A binder for this site on proteasome assembly chaperone 3, from aphids, had to cover hydrophobic side chains set among charged and polar ones, across both helices and loops. The chemical problem was to shield the oily groups from water without leaving their polar neighbours short of partners.

Target sequence: MEIPEKNLEVATIEYVQPKTKKFSFMSEVLGVTIYNQILCFDNCFFIVIGQDNTFSCLSVAMTQRNSTDTISSAIFSTDPDSRSESIANTLTKSLKTSIPIYVSFNANIENIGLKDVISCLINFFKSHPEIFVK

Starting nanobody: QVQLQESGGGLVQAGGSLRLSCTTSGFTFSDSTMSWFRQAPGEEREFVGAIIVESDFIDYADSVKGRFTISRDNAKNTFYLQMNSLKTEDTAVYYCARTPGYVIGDRYDVWGQGTQVTVSS

Backbone model:
């Protein structure tokens, strides 16, 4: 099937600033350096937490409309692991947002350190309120 | 019942000032993000600015930055827009809107009825 040439005609190129915002910081939990990346897309927050470039799991959470109840789902995981989902739920409750929060937690730390990971994220959010502007 | 009511609109000469108020009821003001929007005849509704009430973080549209100031009075559950150096282009119906929570641009679950601002040359 041929695509008509008029439909492939000149596209007007407009140069614009990137709309995606990225924030990064390091934290130390149980003697382990944790790298945190926060990507602010139009329709979601995407948070990658880990020690390296590993991306082995992903979960999402959001608050239901007209409710304080959080809903969440594990999207994929190579291990039976609920830590990404737990972090996503906690952050969603803290922000009270209907915007999905995606979390990928890839650090090899004991579960007791999980609340320190979350506290570091929340403290970073408090010092960077510009994250909350879509 | 959740309600927002704008007031303070009117007719003003270019270069003049107006202060709009948005009185709120039926929700926890401190747990909200409050926004101002405006809409000129035949135009799309335009974001003007917003405040995350708990953190006092304020964001302004580029078109009004430096001329408009957002503030609030928690005791009165009231949210304000001080408009200075008004231009004819600022002529619009101004609306306040509420977002539950702490993310500007998340969603707007309640809108006021609007107040007319007219800037004459």
């Amino acid at each position: 099937m041929e695509i008509p040439e008029k439909n492939l005609e000149v596209a007007t190129i407009e140069y614009v600033q990137p709309k995606t915002k990225k924030f990064s910081f390091m934290s130390e939990v149980l003697g382990v350096t944790i790298y945190n990346q926060i990507l602010c897309f139009d329709n979601c927050f995407f948070i990658v937490i880990g020690q390296d470039n590993t991306f082995s799991c992903l979960s999402v959470a959001m608050t239901q409309r007209n409710s304080t109840d959080t809903i969440s789902s594990a999207i994929f995981s190579t291990d039976p692991d609920s830590r990404s989902e737990s972090i996503a739920n906690t952050l969603t409750k803290s922000l009270k947002t209907s915007i999905p929060i995606y979390v990928s937690f890839n650090a090899n730390i004991e579960n007791i350190g999980l609340k320190d990971v979350i506290s570091c994220l929340i403290n970073f959010f408090k010092s960077h309120p510009e994250i909350f502007v879509k | 019942q959740v309600q927002l009511q704008e007031s303070g609109g009117g007719l003003v000469q270019a270069g003049g000032s107006l202060r709009l108020s948005c009185t709120t009821s039926g929700f926890t003001f401190s747990d909200s993000t409050m926004s101002w929007f405006r809409q000129a005849p035949g135009e799309e509704r335009e974001f003007v600015g917003a405040i995350i009430v708990e953190s006092d973080f304020i964001d302004y549209a580029d078109s009004v930055k430096g001329r408009f100031t957002i503030s609030r009075d928690n005791a009165k559950n009231t949210f304000y827009l001080q408009m200075n150096s008004l231009k004819t282009e600022d002529t619009a119906v101004y609306y306040c809107a509420r977002t539950p929570g702490y993310v500007i641009g998340d969603r707007y679950d309640v809108w006021g009825q609007g107040t007319q601002v007219t800037v004459s040359s």

All structures and outcomes here were predicted rather than measured, and real binding may differ. Numbering is sequential along each chain, not by an antibody scheme. Edits were made to the binder's recognition loops (CDRs), always on the best design so far, the incumbent.

## Variant 1: positions 31 and 57

Asp31 to Gly with Phe57 to Ile ranked worse than the start. Asp31, in CDR1, had formed a salt bridge with target Lys96, while Phe57, in CDR2, lay against target Pro129, Glu130 and Val133. No reliable pose emerged, and either edit could have been responsible.

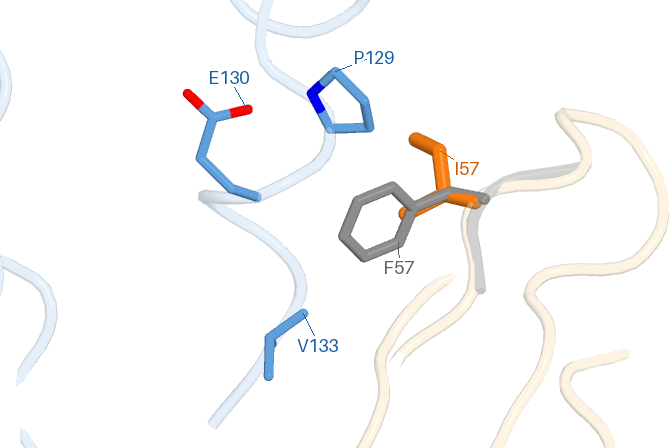
Phe57 to Ile on the earlier pose, with the old side chain gray, the new one orange, and target Pro129, Glu130 and Val133 blue. Each close-up shows one of several predicted models, with close polar atoms joined by dashes; a bond that most other predictions lack is treated as absent in the text.

## Variant 2: position 57

Phe57 to Val alone lowered predicted affinity and left the binder's placement uncertain. Valine is hydrophobic too, but was probably too small to span the three target residues that the ring had covered.

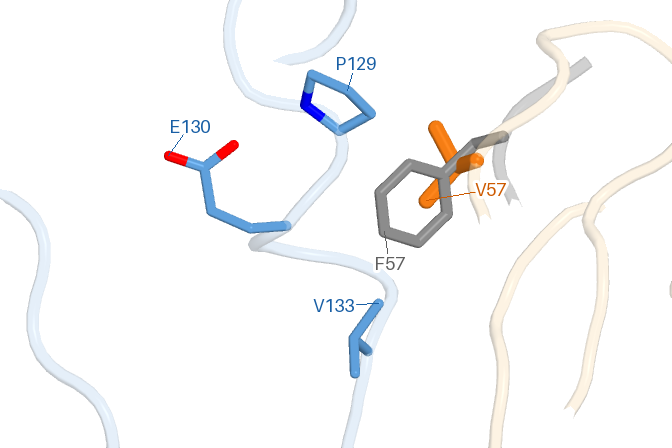
Phe57 to Val beside target Pro129, Glu130 and Val133.

## Variant 3: positions 102 and 106

With Tyr102 to Asp and Asp106 to Ile, both in CDR3, computed binding went down. Tyr102 had rested on target Leu95 and Lys96, and Asp106 had hydrogen-bonded to target Thr97 and Ser98. No dependable pose resulted, and the two effects could not be separated.

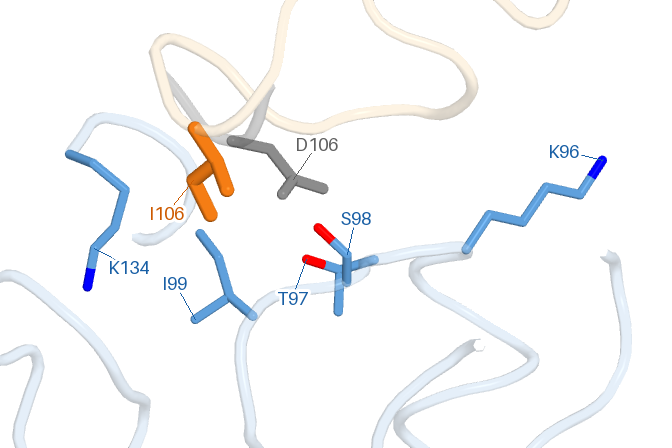
Asp106 to Ile on the earlier pose, near target Thr97, Ser98 and Ile99.

## Variant 4: position 107

Arg107 to Leu was inferior by the score. This CDR3 arginine had touched and hydrogen-bonded to target Ser98. Leucine's side chain cannot form such a bond, a plausible cost, although its own contacts were unresolved.

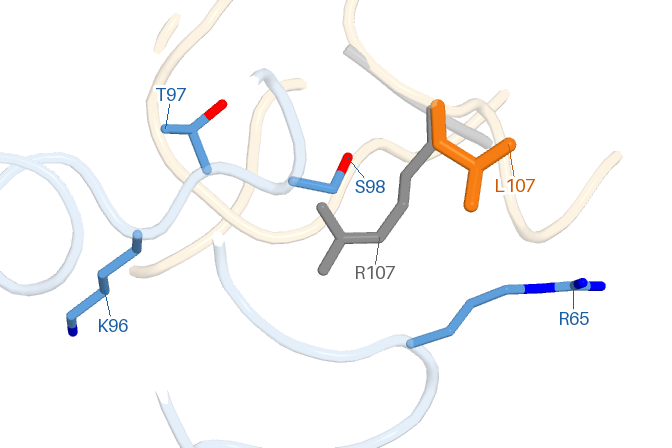
Arg107 to Leu near target Arg65 and Ser98.

## Variant 5: position 102

Tyr102 to Leu was expected to give a weaker binder. The complex could not be modelled confidently, but leucine may have fitted target Leu95 and Lys96 less well than the flat, polar-tipped ring.

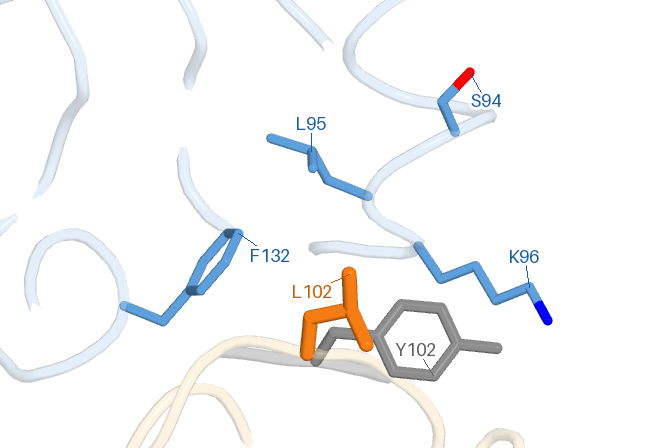
Tyr102 to Leu beside target Leu95, Lys96 and Phe132.

## Variant 6: positions 31 and 102

Asp31 to Gln with Tyr102 to Gly ranked worse, so the start remained the incumbent. The pair removed both a charge and a ring that had met target Lys96. Either loss may have mattered, and no clear pose emerged.

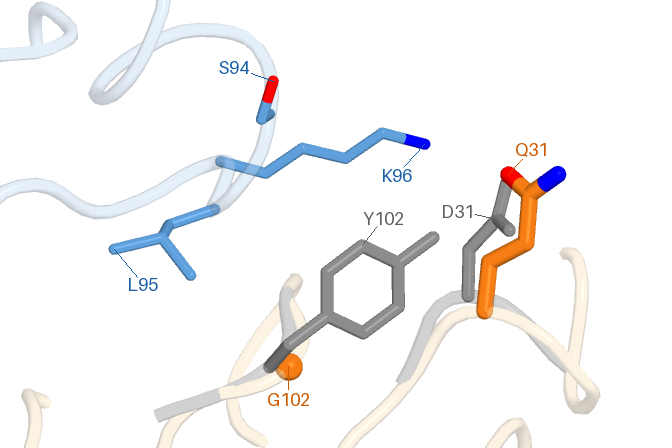
Tyr102 to Gly and Asp31 to Gln on the earlier pose, near target Leu95 and Lys96.

## Variant 7: position 106

Asp106 to Leu raised predicted affinity and was carried forward. Aspartate's hydrogen bonds to target Thr97 and Ser98 disappeared, while leucine lay against target Ile99 and Lys134. A nonpolar group probably suited isoleucine and lysine's hydrocarbon stem, and cost less to withdraw from water.

The pose also shifted. The backbone hydrogen bond of binder Tyr102 moved from target Leu95 to Lys96, binder Val103 left target Phe132 for Ile99, and the backbone of binder Pro100 bonded to target Ser98.

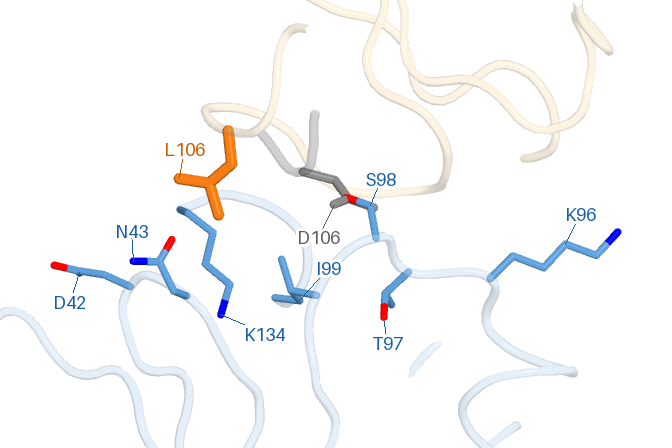
Asp106 to Leu among target Thr97, Ser98, Ile99 and Lys134.

## Variant 8: positions 103 and 107

Val103 to Ser with Arg107 to Glu ranked far worse than the new incumbent. Both original residues had touched target Ile99, and Arg107 had bonded to the backbone of target Ser98. Lost hydrophobic contact or the reversed charge could have contributed, but the geometry was too uncertain to tell.

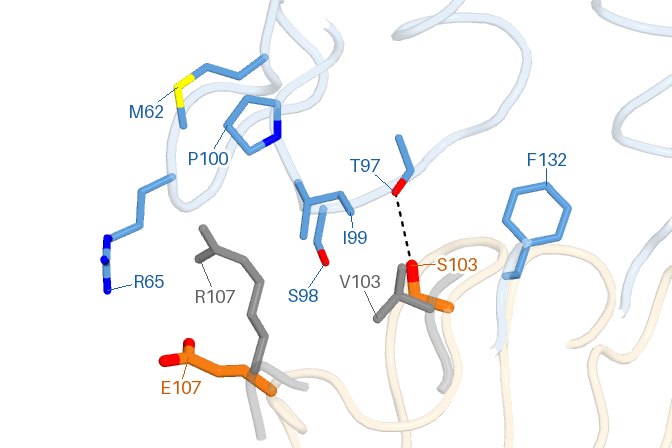
Val103 to Ser and Arg107 to Glu near target Arg65, Ser98 and Ile99.

## Variant 9: positions 55 and 103

With Ser55 to Leu and Val103 to Gly, computed binding went up, and both edits were kept. Ser55, in CDR2, had lacked a steady partner, whereas leucine reached target Phe132. Glycine gave up valine's contact with target Ile99 and only grazed Phe132.

As the pose moved, binder Glu54 gained a salt bridge to target Lys96 and binder Tyr102 regained target Leu95, while binder Pro100 and Arg107 lost their bonds to target Ser98. Added hydrophobic cover or a more flexible loop could explain the gain, but neither edit was tested alone.

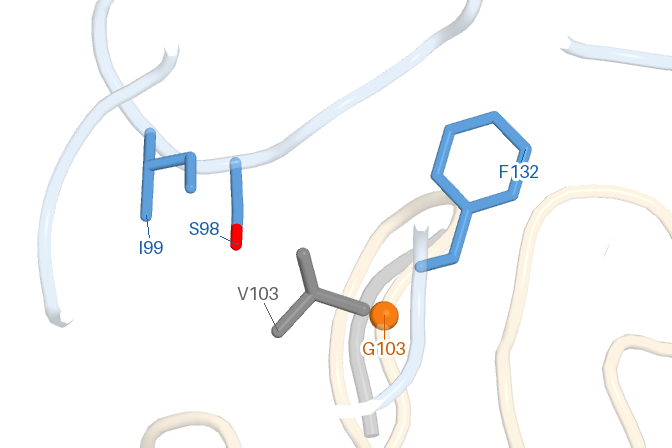
Val103 to Gly near target Ser98, Ile99 and Phe132.

## Variant 10: positions 104 and 107

Ile104 to Val with Arg107 to Ser made predicted affinity much lower. Ile104, in CDR3, had paired its backbone with those of target Phe132 and Lys134 while leaning on Val133. Arg107 had no steady contact in this incumbent, which hints that shortening residue 104 was costly, though no trustworthy pose or separate test confirmed it.

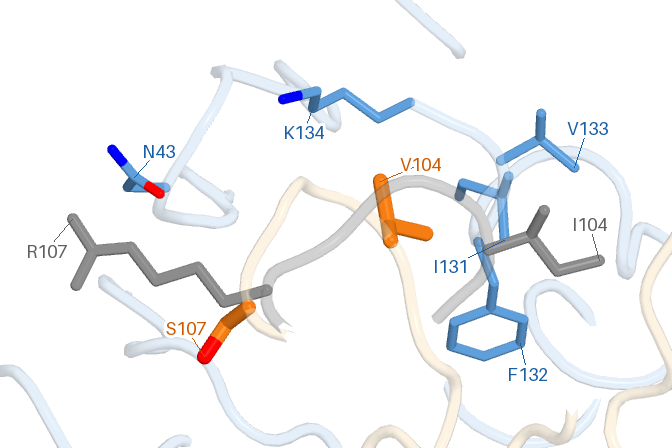
Ile104 to Val and Arg107 to Ser on the earlier pose, with target Phe132, Val133 and Lys134.

## Variant 11: position 104

Ile104 to Leu was far inferior by the score, and the binder could not be placed reliably. Leucine is an isomer of isoleucine that branches one carbon farther from the backbone. Isoleucine's exact shape therefore seemed important, perhaps for fitting target Val133 while supporting the backbone pairing.

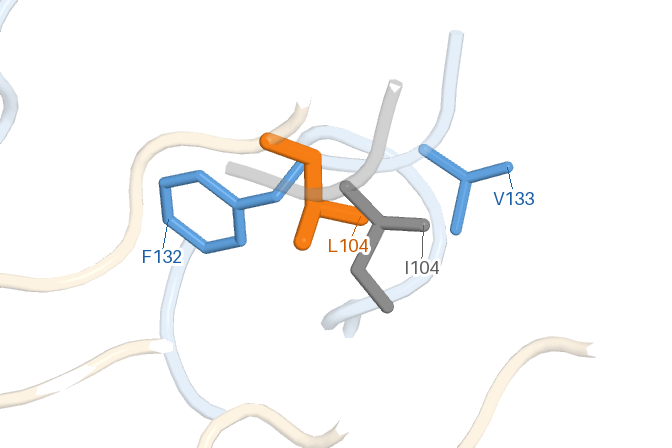
Ile104 to Leu beside target Phe132 and Val133.

## Variant 12: position 106

Leu106 to Ile was expected to give a stronger binder, and this variant became the incumbent. Isoleucine kept the contact with target Lys134 but lost that with Ile99, so the contacts did not explain the gain. Its showing here suggests that variant 3 suffered from Asp102, although the surrounding sequence differed.

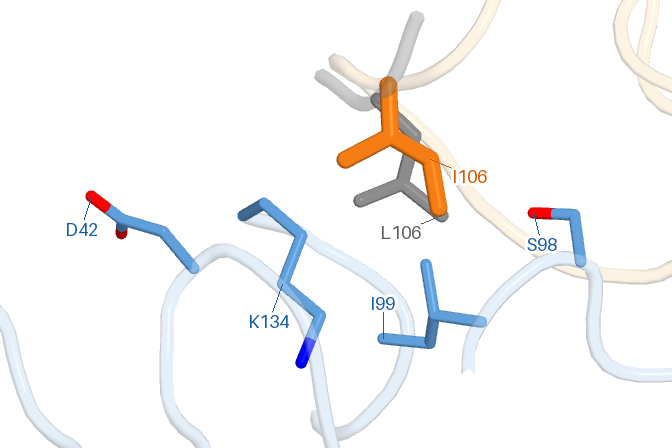
Leu106 to Ile near target Ile99 and Lys134.

## Variant 13: positions 57 and 107

Phe57 to Glu with Arg107 to Ser sent computed binding sharply down. In the incumbent, Phe57 still covered target Pro129, Glu130 and Val133, and Arg107 again bonded to the backbone of target Ser98. No convincing pose emerged, but glutamate may have been repelled by target Glu130, and serine may have been too short to replace arginine.

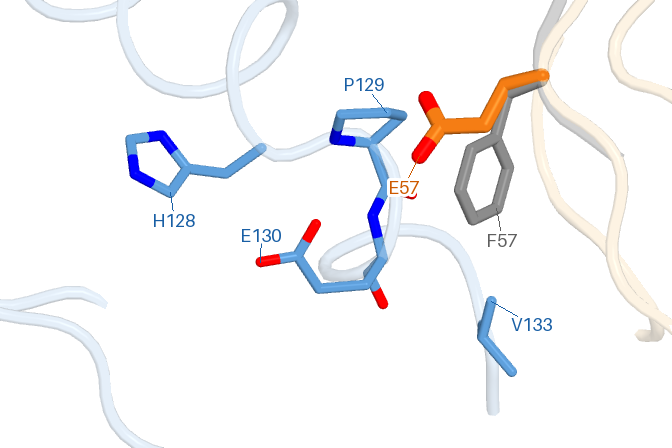
Phe57 to Glu on the earlier pose, beside target Pro129, Glu130 and Val133.

## Variant 14: positions 102 and 103

Tyr102 to Asn with Gly103 to Asn ranked about the same and was not kept. Tyrosine had touched target Leu95, Lys96, Lys126 and Phe132. Asn102 retained Lys96 and Phe132 and hydrogen-bonded to the Leu95 backbone, while Asn103 bonded to target Ser98. These bonds, with new contacts from binder Ile106 and Arg107 to target Ile99, may have offset the missing ring.

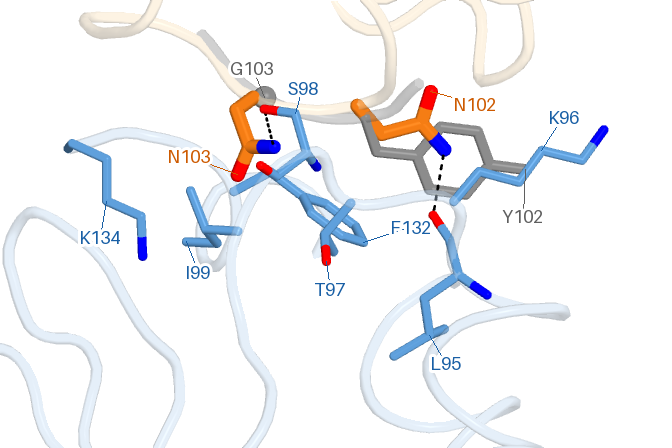
Tyr102 to Asn and Gly103 to Asn among target Leu95, Lys96, Ser98 and Phe132.

## Variant 15: position 102

After Tyr102 to Gln, predicted affinity was far lower and the pose was unresolved. Glutamine lacks the ring's broad surface and, being longer than asparagine, may have misplaced its amide for bonding to target Leu95. It also had no Asn103 beside it.

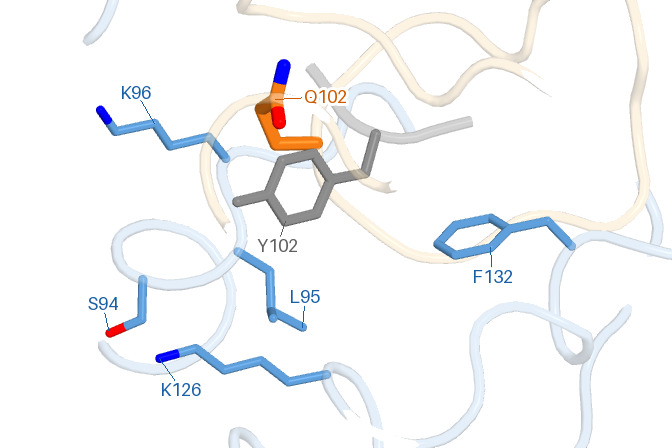
Tyr102 to Gln near target Leu95, Lys96, Lys126 and Phe132.

## Variant 16: positions 99 and 107

Thr99 to Leu with Arg107 to Ser ranked far worse. Thr99, in CDR3, had only brushed target Ser98, to which Arg107 was hydrogen-bonded. The bulkier leucine may have disturbed the loop, or arginine may have been missed; no reliable structure distinguished these possibilities.

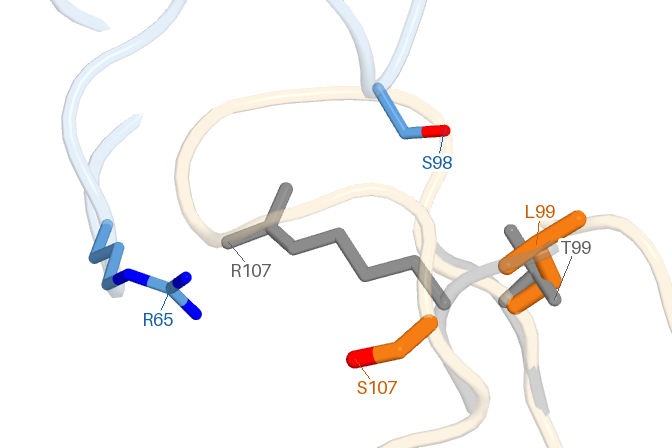
Thr99 to Leu and Arg107 to Ser on the earlier pose, near target Arg65 and Ser98.

## Variant 17: positions 102 and 107

Tyr102 to Leu with Arg107 to Asp was expected to give a much weaker binder. In a shifted pose, leucine still met target Leu95 and Phe132 but lost Lys96 and Lys126, and aspartate scarcely reached target Ser98. Binder Glu54 also lost its salt bridge, so a looser hold on target Lys96 probably contributed.

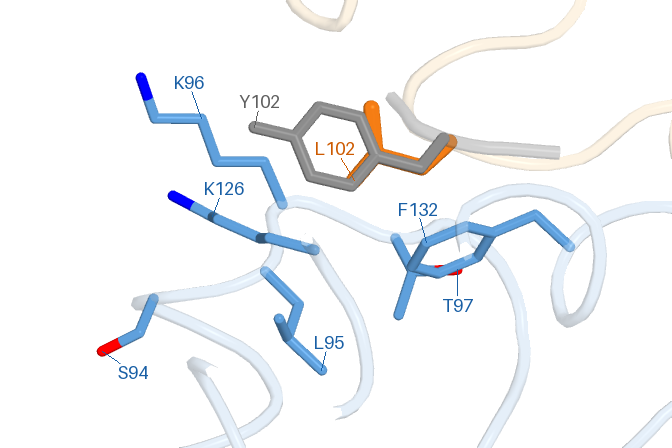
Tyr102 to Leu among target Leu95, Lys96, Lys126 and Phe132.

## What the predictions favored

The best design was variant 12, which ranked far better than the start and had a moderately confident predicted interface. It carried Ser55 to Leu, Val103 to Gly and Asp106 to Ile.

Final sequence: QVQLQESGGGLVQAGGSLRLSCTTSGFTFSDSTMSWFRQAPGEEREFVGAIIVELDFIDYADSVKGRFTISRDNAKNTFYLQMNSLKTEDTAVYYCARTPGYGIGIRYDVWGQGTQVTVSS

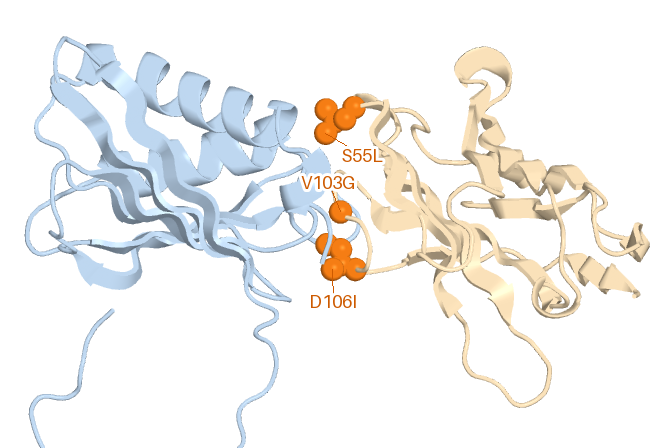
The final complex, with the target pale blue, the binder pale orange and side chains that differ from the start as orange spheres.

The predictions favored hydrophobic cover for the target's C-terminal stretch. On the binder, that meant an aromatic Phe57 over target Pro129 and Val133, aliphatic Ile52 and Leu55 against target Phe132, and a branched nonpolar residue at 106, preferably isoleucine, beside target Lys134. Binder Ile104 supplied the backbone pairing, and even its isomer fared badly.

Around target Lys96, the favored design offered acidic Asp31 and Glu54 and the ring of Tyr102, which was matched only by paired asparagines at 102 and 103. Binder Arg107 provided a hydrogen bond to target Ser98. The predictions argued against small or acidic residues at 57, leucine or glutamine at 102, and replacing Ile104 or Arg107, with less certainty wherever edits were tested only in pairs.